Tuning an antibody Fv against a colicin/pyocin immunity protein

The target is a colicin/pyocin immunity protein from Gammaproteobacteria.

Target sequence: MSRDKLIKLILKIQGNEGTEEETDADIDLLVNSVLDPEAVDYIFHHEWTADFIADKIISYTPMVL

Starting Fv, numbered sequentially along each chain: VH: EVQLVESGGGLVQPGGSLRLSCAASGFTVSSYRMHWVRQAPGKGLEWVASIRLSEGSTYYADSVKGRFTISADTSKNTAYLQMNSLRAEDTAVYYCARGGDRKDIYSYRWLDYWGQGTLVTVSS VL: DIQMTQSPSSLSASVGDRVTITCRASQSNVYFVAWYQQKPGKAPKLLIYSNSYLASGVPSRFSGSRSGTDFTLTISSLQPEDFATYYCQQYYSSSWTFGQGTKVEIK

Computed backbone of the complex, before any changes:
Amino acid sequence: MSRDKLIKLILKIQGNEGTEEETDADIDLLVNSVLDPEAVDYIFHHEWTADFIADKIISYTPMVL
Amino acid sequence: EVQLVESGGGLVQPGGSLRLSCAASGFTVSSYRMHWVRQAPGKGLEWVASIRLSEGSTYYADSVKGRFTISADTSKNTAYLQMNSLRAEDTAVYYCARGGDRKDIYSYRWLDYWGQGTLVTVSS
Amino acid sequence: DIQMTQSPSSLSASVGDRVTITCRASQSNVYFVAWYQQKPGKAPKLLIYSNSYLASGVPSRFSGSRSGTDFTLTISSLQPEDFATYYCQQYYSSSWTFGQGTKVEIK
């Protein structure tokens, strides 16, 4: 998923104007499109812009031991 | 003040039917997802059914599909659970509950207000 | 089918103790849970929603967290009024599922 598409998806979820089923689908799309397991939690963060949330998700590196 | 008052519980034989009512006040049932959750004596909580009239959506637990029907009447501000083909394992206290306010993005997933429950006993 | 497994099934603790209750989701696509408190003979009451947010009027000694598929309810200093059964609840794809419950008894 491109950065621009990710920002648009985050804004759509934050806008909260869809049906419950549409919100479920958008969340599933987000989760299935990114590696960061905390991505959905960031949407609650009231001080973060969609740009910042997207960059935080994109910068996530899975831990390798 | 949000209140939910269940009624219609009682003793019924296997194969019988009952209709439960959940009278709501302090909000409009058409604006929230309404739920039925049951609790068998000494057991945990089991979600049964939900309805959101504004979206035209109803959902059921597998254990009740085809036997139970959730509905709501906006003019009476009341949700209902029609229970048919009742079995002994349907014996429980039945709670009515409200989904959370849509102002919170994820609120529809949680049950923020509950009624007192009404007992359904299915026994020969 | 998503299952929520609570542990322990029951516990006894003293007033002032820190109590931890865990729910584990059977699948990684469960991101949020709610926690409910139920006292004997009463309806459940929402305590925590979306993992960590306190419902209105819930004391700050209650907290919640997530680590992967493990969700935790913590009572930092147990009070006599906290004697109850606690349930976690998940939501996925129009299905609501409760854990089996944890009974907390005060010594």

The structures and the direction of each binding change are computed predictions, with no measurement to confirm them.

The first mutant is heavy-chain E55L, in CDR-H2. Glu55 lies against target Thr19 and Glu20 and hydrogen bonds to the Glu20 backbone, although this brings like charges close together. Predicted binding is weaker, so the starting design remains the running best. Leucine only grazes target Glu20 and has no way to make the hydrogen bond. Removing the repulsion apparently does not pay for the lost polar contact and fit.

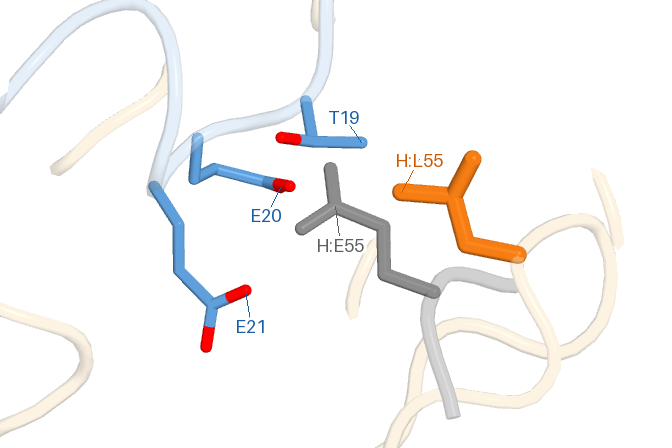
Heavy-chain E55L beside target Thr19, Glu20 and Glu21, with the old side chain in gray, the new one in orange and target residues in blue. In every panel, a dashed line is a polar contact in that particular model; the text goes by what most predictions agree on, which may be fewer bonds.

Heavy-chain R33N changes a CDR-H1 arginine that forms a salt bridge with target Glu20. Predicted binding is about the same, and the mutation is not kept. Asparagine hydrogen bonds to that glutamate, while heavy-chain Arg102 picks up a salt bridge to it and heavy-chain Arg52 gains one to target Glu21. The neighboring arginines probably cover for the missing charge.

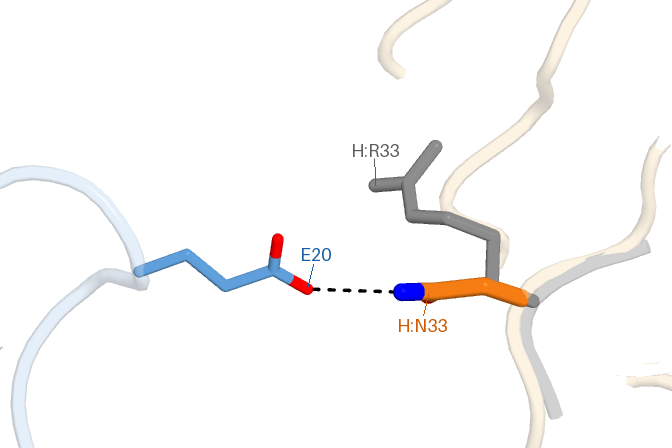
Heavy-chain R33N near target Glu20, with the old binder laid onto the new pose.

In CDR-H3, heavy-chain D104E lengthens an aspartate that only brushes target Asn16. There is no real change in predicted binding, and the running best stays put. Glutamate makes the same marginal contact with the same charge, so the interface has little reason to respond.

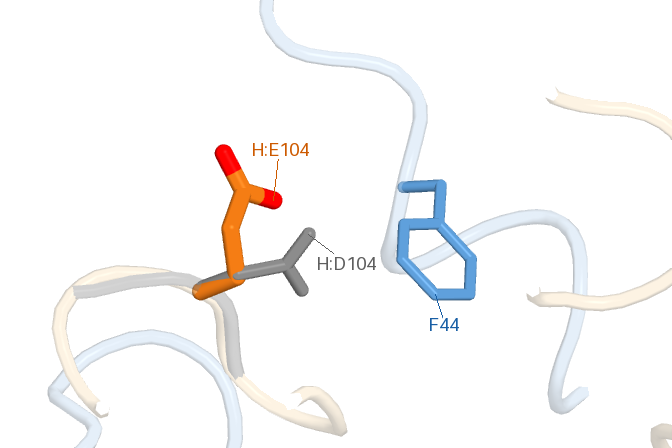
Heavy-chain D104E, shown with target Phe44.

Heavy-chain E55M returns to the glutamate that rests on target Thr19 and Glu20 and bonds to the Glu20 backbone. This mutant is expected to be a weaker binder and is dropped. Methionine settles against target Gly18 and Thr19, but the backbone hydrogen bond is gone. Leucine and methionine both give up that bond, which suggests it is worth more than hydrophobic contact along this polar stretch.

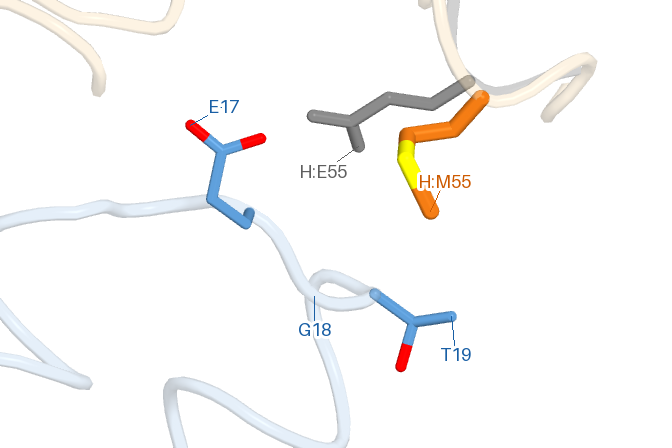
Heavy-chain E55M near target Glu17, Gly18 and Thr19, with the old binder laid onto the new pose.

Heavy-chain Y106A removes a CDR-H3 ring that sits against target Ile27 and Phe44. The result is a predicted gain, and this mutant becomes the running best. Alanine still touches target Phe44, and the adjacent heavy-chain Ile105 now reaches target Thr23 and Phe44. A likely explanation is that tyrosine is too bulky here, and trimming it lets the loop seat better. A side chain can make plausible contacts and still get in its neighbors' way.

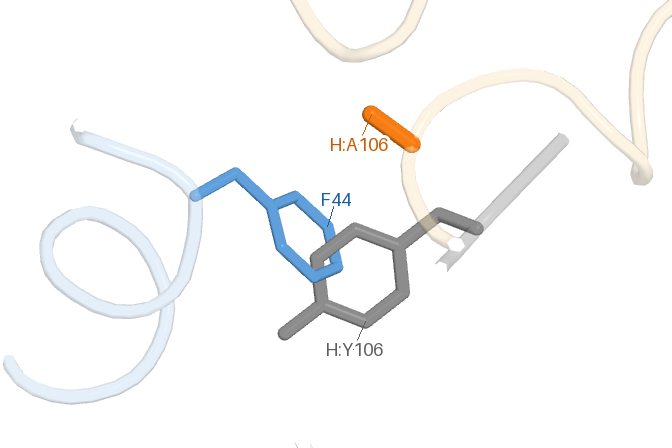
Heavy-chain Y106A next to target Phe44, with the old binder laid onto the new pose.

Light-chain Y31G is in CDR-L1. In the running best, Tyr31 covers target Ile27, Val31 and Val40 and hydrogen bonds to target Asp28. Predicted binding is weaker, so the tyrosine stays. Glycine makes no lasting contact, and the light chain also loses the Arg66 salt bridge to target Asp41 and the Tyr92 hydrogen bond to target Asp28. Tyrosine seems well matched to this spot, with a ring for the hydrophobic patch and a hydroxyl for the acid at its edge.

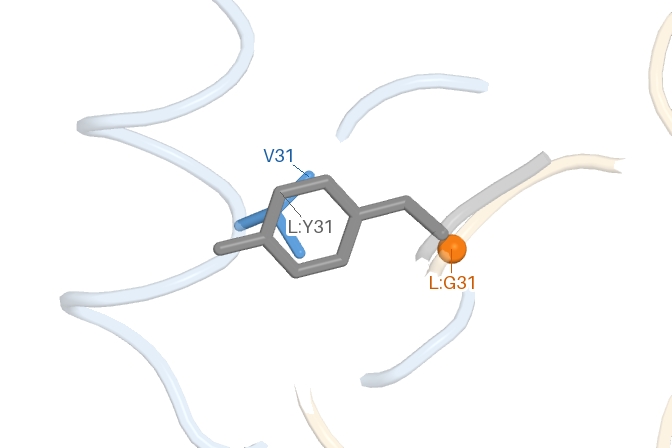
Light-chain Y31G near target Val31, with the old binder laid onto the new pose.

Next door, light-chain F32L replaces a phenylalanine that leans on target Val40 and Phe44. This one is expected to be a stronger binder, and it joins heavy-chain Y106A in the running best. Leucine touches the same residues, while heavy-chain Arg33 gains a salt bridge to target Glu21 and heavy-chain Arg102 bonds to the target Thr19 backbone. Some other contacts are lost, so the tally alone does not explain the result. A smaller, more flexible hydrophobe may simply fit beside target Phe44 more comfortably.

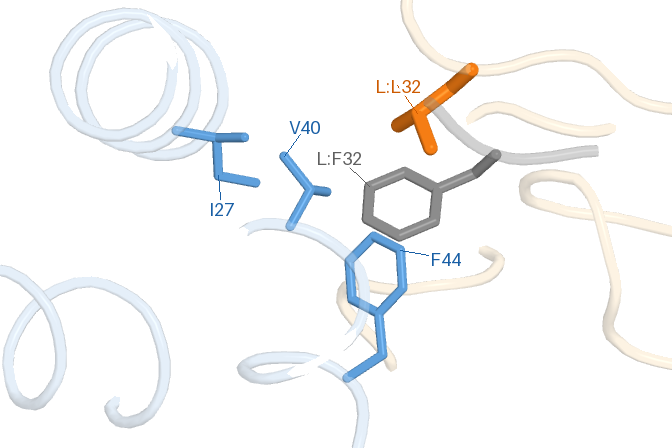
Light-chain F32L among target Ile27, Val40 and Phe44.

Heavy-chain R109N swaps out a CDR-H3 arginine that forms a salt bridge with target Asp24. The predicted loss is large, and the mutation is discarded. The mutant cannot be placed reliably on the target, so its contacts are unknown. Asparagine is shorter and neutral, and losing a counter-charge for target Asp24 is a plausible cause, though a change in loop shape could also contribute.

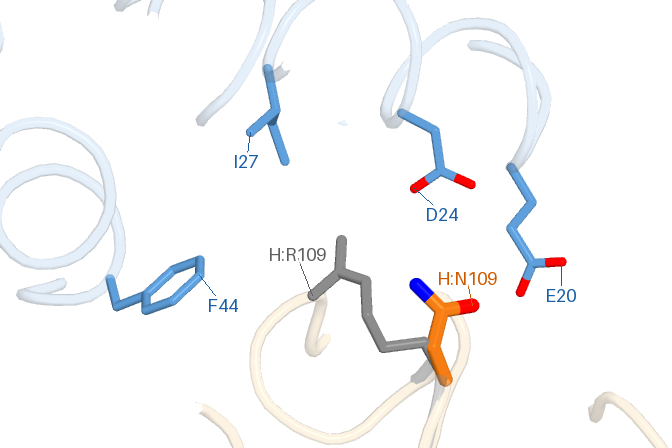
Heavy-chain R109N with target Glu20, Asp24, Ile27 and Phe44, the mutant laid onto the earlier design's pose.

Light-chain S52N alters a CDR-L2 serine that makes only glancing contact with target Asp41. Predicted binding comes out weaker, leaving the running best unchanged. Asparagine finds no stable partner, and across the interface heavy-chain Arg33 loses its contact with target Glu20 and its salt bridge to Glu21. That could reflect a small shift in pose, but the local contacts offer no clear explanation.

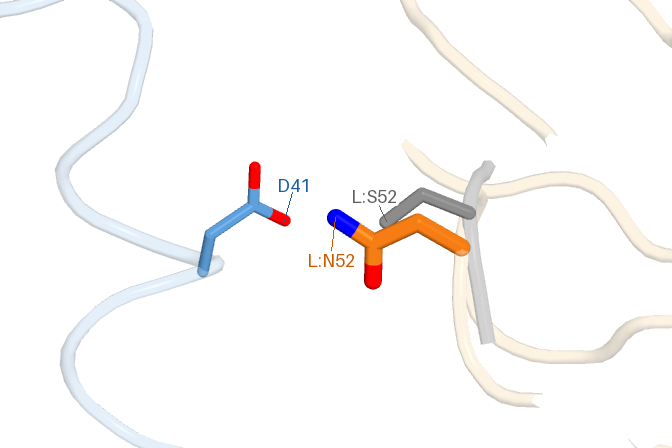
Light-chain S52N near target Asp41.

Light-chain L32I exchanges the leucine touching target Val40 and Phe44 for its isomer. It gives a predicted loss, and leucine is retained. Isoleucine keeps target Val40 but no longer reaches Phe44, probably because it branches closer to the backbone. Taken with the phenylalanine comparison, this suggests that shape matters here as well as hydrophobicity.

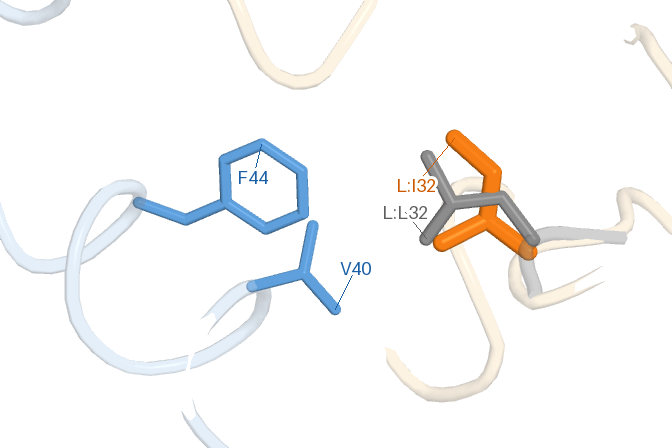
Light-chain L32I beside target Val40 and Phe44.

Heavy-chain I105L makes the opposite exchange in CDR-H3, where Ile105 currently contacts target Asn16, Ile43 and Phe44. Predicted binding is stronger, and the mutation is carried into the running best. Leucine holds on to target Asn16 and Phe44 and trades Ile43 for Ile13. Moving the branch outward presumably lets it fill the space between target Ile13 and Phe44 more snugly.

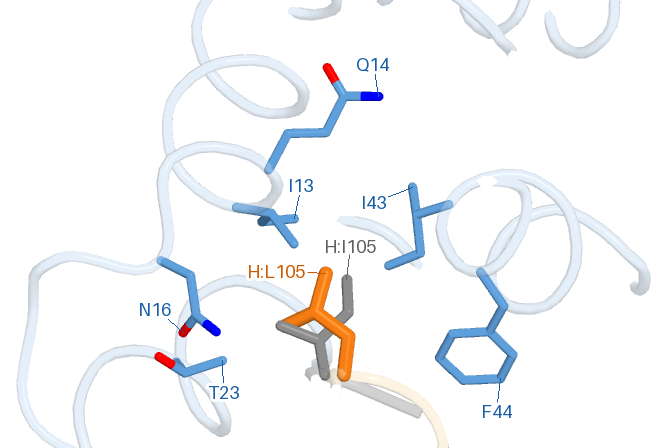
Heavy-chain I105L among target Ile13, Gln14, Asn16, Thr23, Ile43 and Phe44.

Heavy-chain A106Y puts the original tyrosine into the current background, in place of the alanine touching target Phe44. The mutant is expected to be a much weaker binder, so alanine stays. The ring contacts target Phe44 and His46, and the light chain gains some polar contacts. However, heavy-chain Arg102 loses its hydrogen bond to target Thr23, and heavy-chain Tyr108 loses its hold on target Thr23 and Asp24. Both comparisons at this position fit the idea that a large ring pushes CDR-H3 out of its preferred seat.

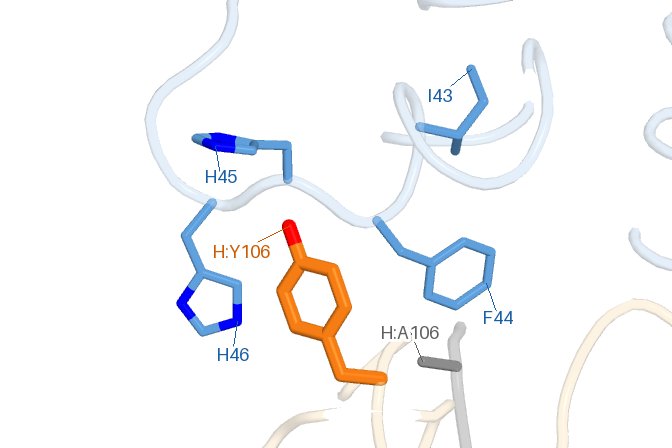
Heavy-chain A106Y near target Ile43, Phe44, His45 and His46.

Heavy-chain L105D puts an acid where leucine nestles against target Ile13, Asn16 and Phe44. This brings a large predicted loss and is not adopted. Aspartate only skims target Asn16, Phe44 and His46. It likely fails on both shape and chemistry, being too short to fill the site and costly to strip of water beside hydrophobic residues.

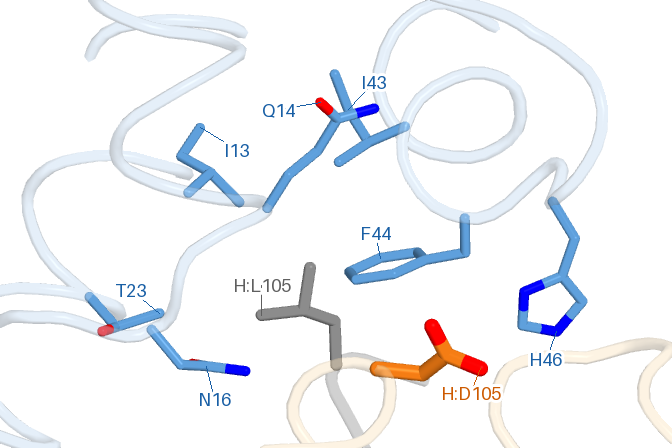
Heavy-chain L105D with target Ile13, Gln14, Asn16, Thr23, Ile43, Phe44 and His46.

In CDR-L3, light-chain Y91I replaces a tyrosine that both lies against target Asp24 and hydrogen bonds to it. Predicted binding is far weaker, and the running best holds. Isoleucine has no persistent contact with the target. It lacks both the reach and the hydroxyl of tyrosine, and this mutant cannot tell us which matters more.

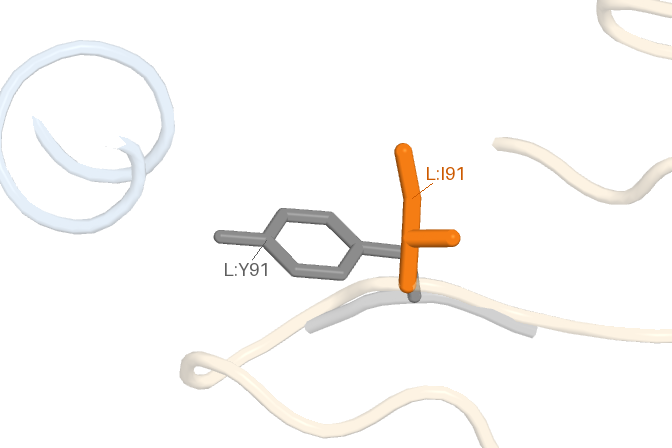
Heavy and light chains of the old binder laid onto the new pose at light-chain Y91I, with no target residue close enough to be drawn.

Light-chain Y91F removes only the hydroxyl from that tyrosine, the group that bonds to target Asp24. The outcome is a predicted loss, smaller than with isoleucine, and tyrosine is kept. Phenylalanine still rests against target Asp24 but cannot hydrogen bond. Together, these mutants suggest that the ring and the hydroxyl each contribute.

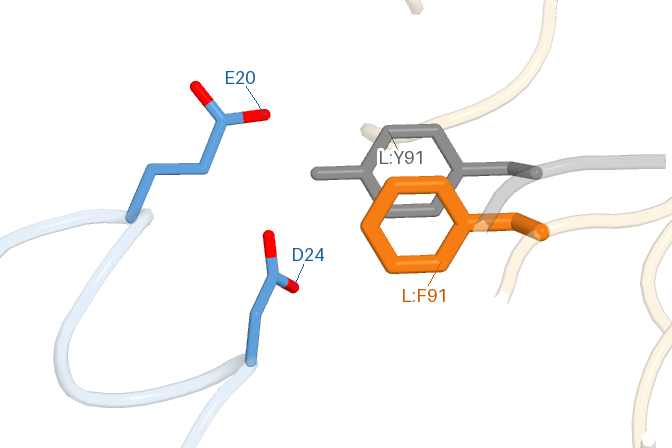
Light-chain Y91F near target Glu20 and Asp24.

The overall best design carries heavy-chain I105L+Y106A and light-chain F32L. It is expected to be a much stronger binder than the starting Fv, and its interface is modelled with confidence.

Final sequence: VH: EVQLVESGGGLVQPGGSLRLSCAASGFTVSSYRMHWVRQAPGKGLEWVASIRLSEGSTYYADSVKGRFTISADTSKNTAYLQMNSLRAEDTAVYYCARGGDRKDLASYRWLDYWGQGTLVTVSS VL: DIQMTQSPSSLSASVGDRVTITCRASQSNVYLVAWYQQKPGKAPKLLIYSNSYLASGVPSRFSGSRSGTDFTLTISSLQPEDFATYYCQQYYSSSWTFGQGTKVEIK

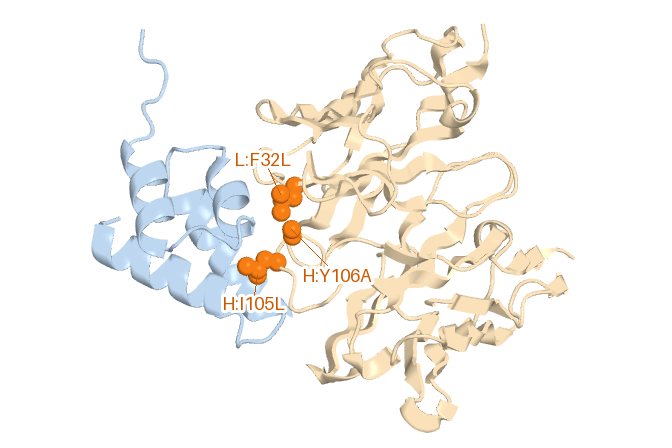
The whole final complex, with the target in pale blue, the binder in pale orange and side chains that differ from the start as orange spheres.

The predictions favor a binder that surrounds target Phe44 with compact hydrophobic side chains: leucine at heavy-chain 105 and light-chain 32, and alanine at heavy-chain 106. Light-chain Tyr31 suits the adjoining patch of target Ile27, Val31 and Val40, with its hydroxyl reaching Asp28.

On the acidic part of the target, they favor hydrogen-bond donors and positive charge. Target Asp24 is held by light-chain Tyr91 and heavy-chain Tyr108. Heavy-chain Arg109 also appears worth keeping, although its salt bridge is not among the steady contacts of the final model. Heavy-chain Arg33 and Arg52 pair with target Glu20, with asparagine tolerated at 33, while heavy-chain Glu55 bonds to the Glu20 backbone and heavy-chain Arg102 ties down target Asn16, Gly18, Thr19 and Thr23. Of these, Arg52, Arg102 and Tyr108 are never mutated, so their roles rest on modelled contacts alone.

The predictions argue against bulky rings at heavy-chain 106 or light-chain 32, isoleucine in place of either leucine, an acid at heavy-chain 105, and asparagine at light-chain 52. They also disfavor giving up the polar contacts of heavy-chain Glu55 and Arg109 or light-chain Tyr31 and Tyr91.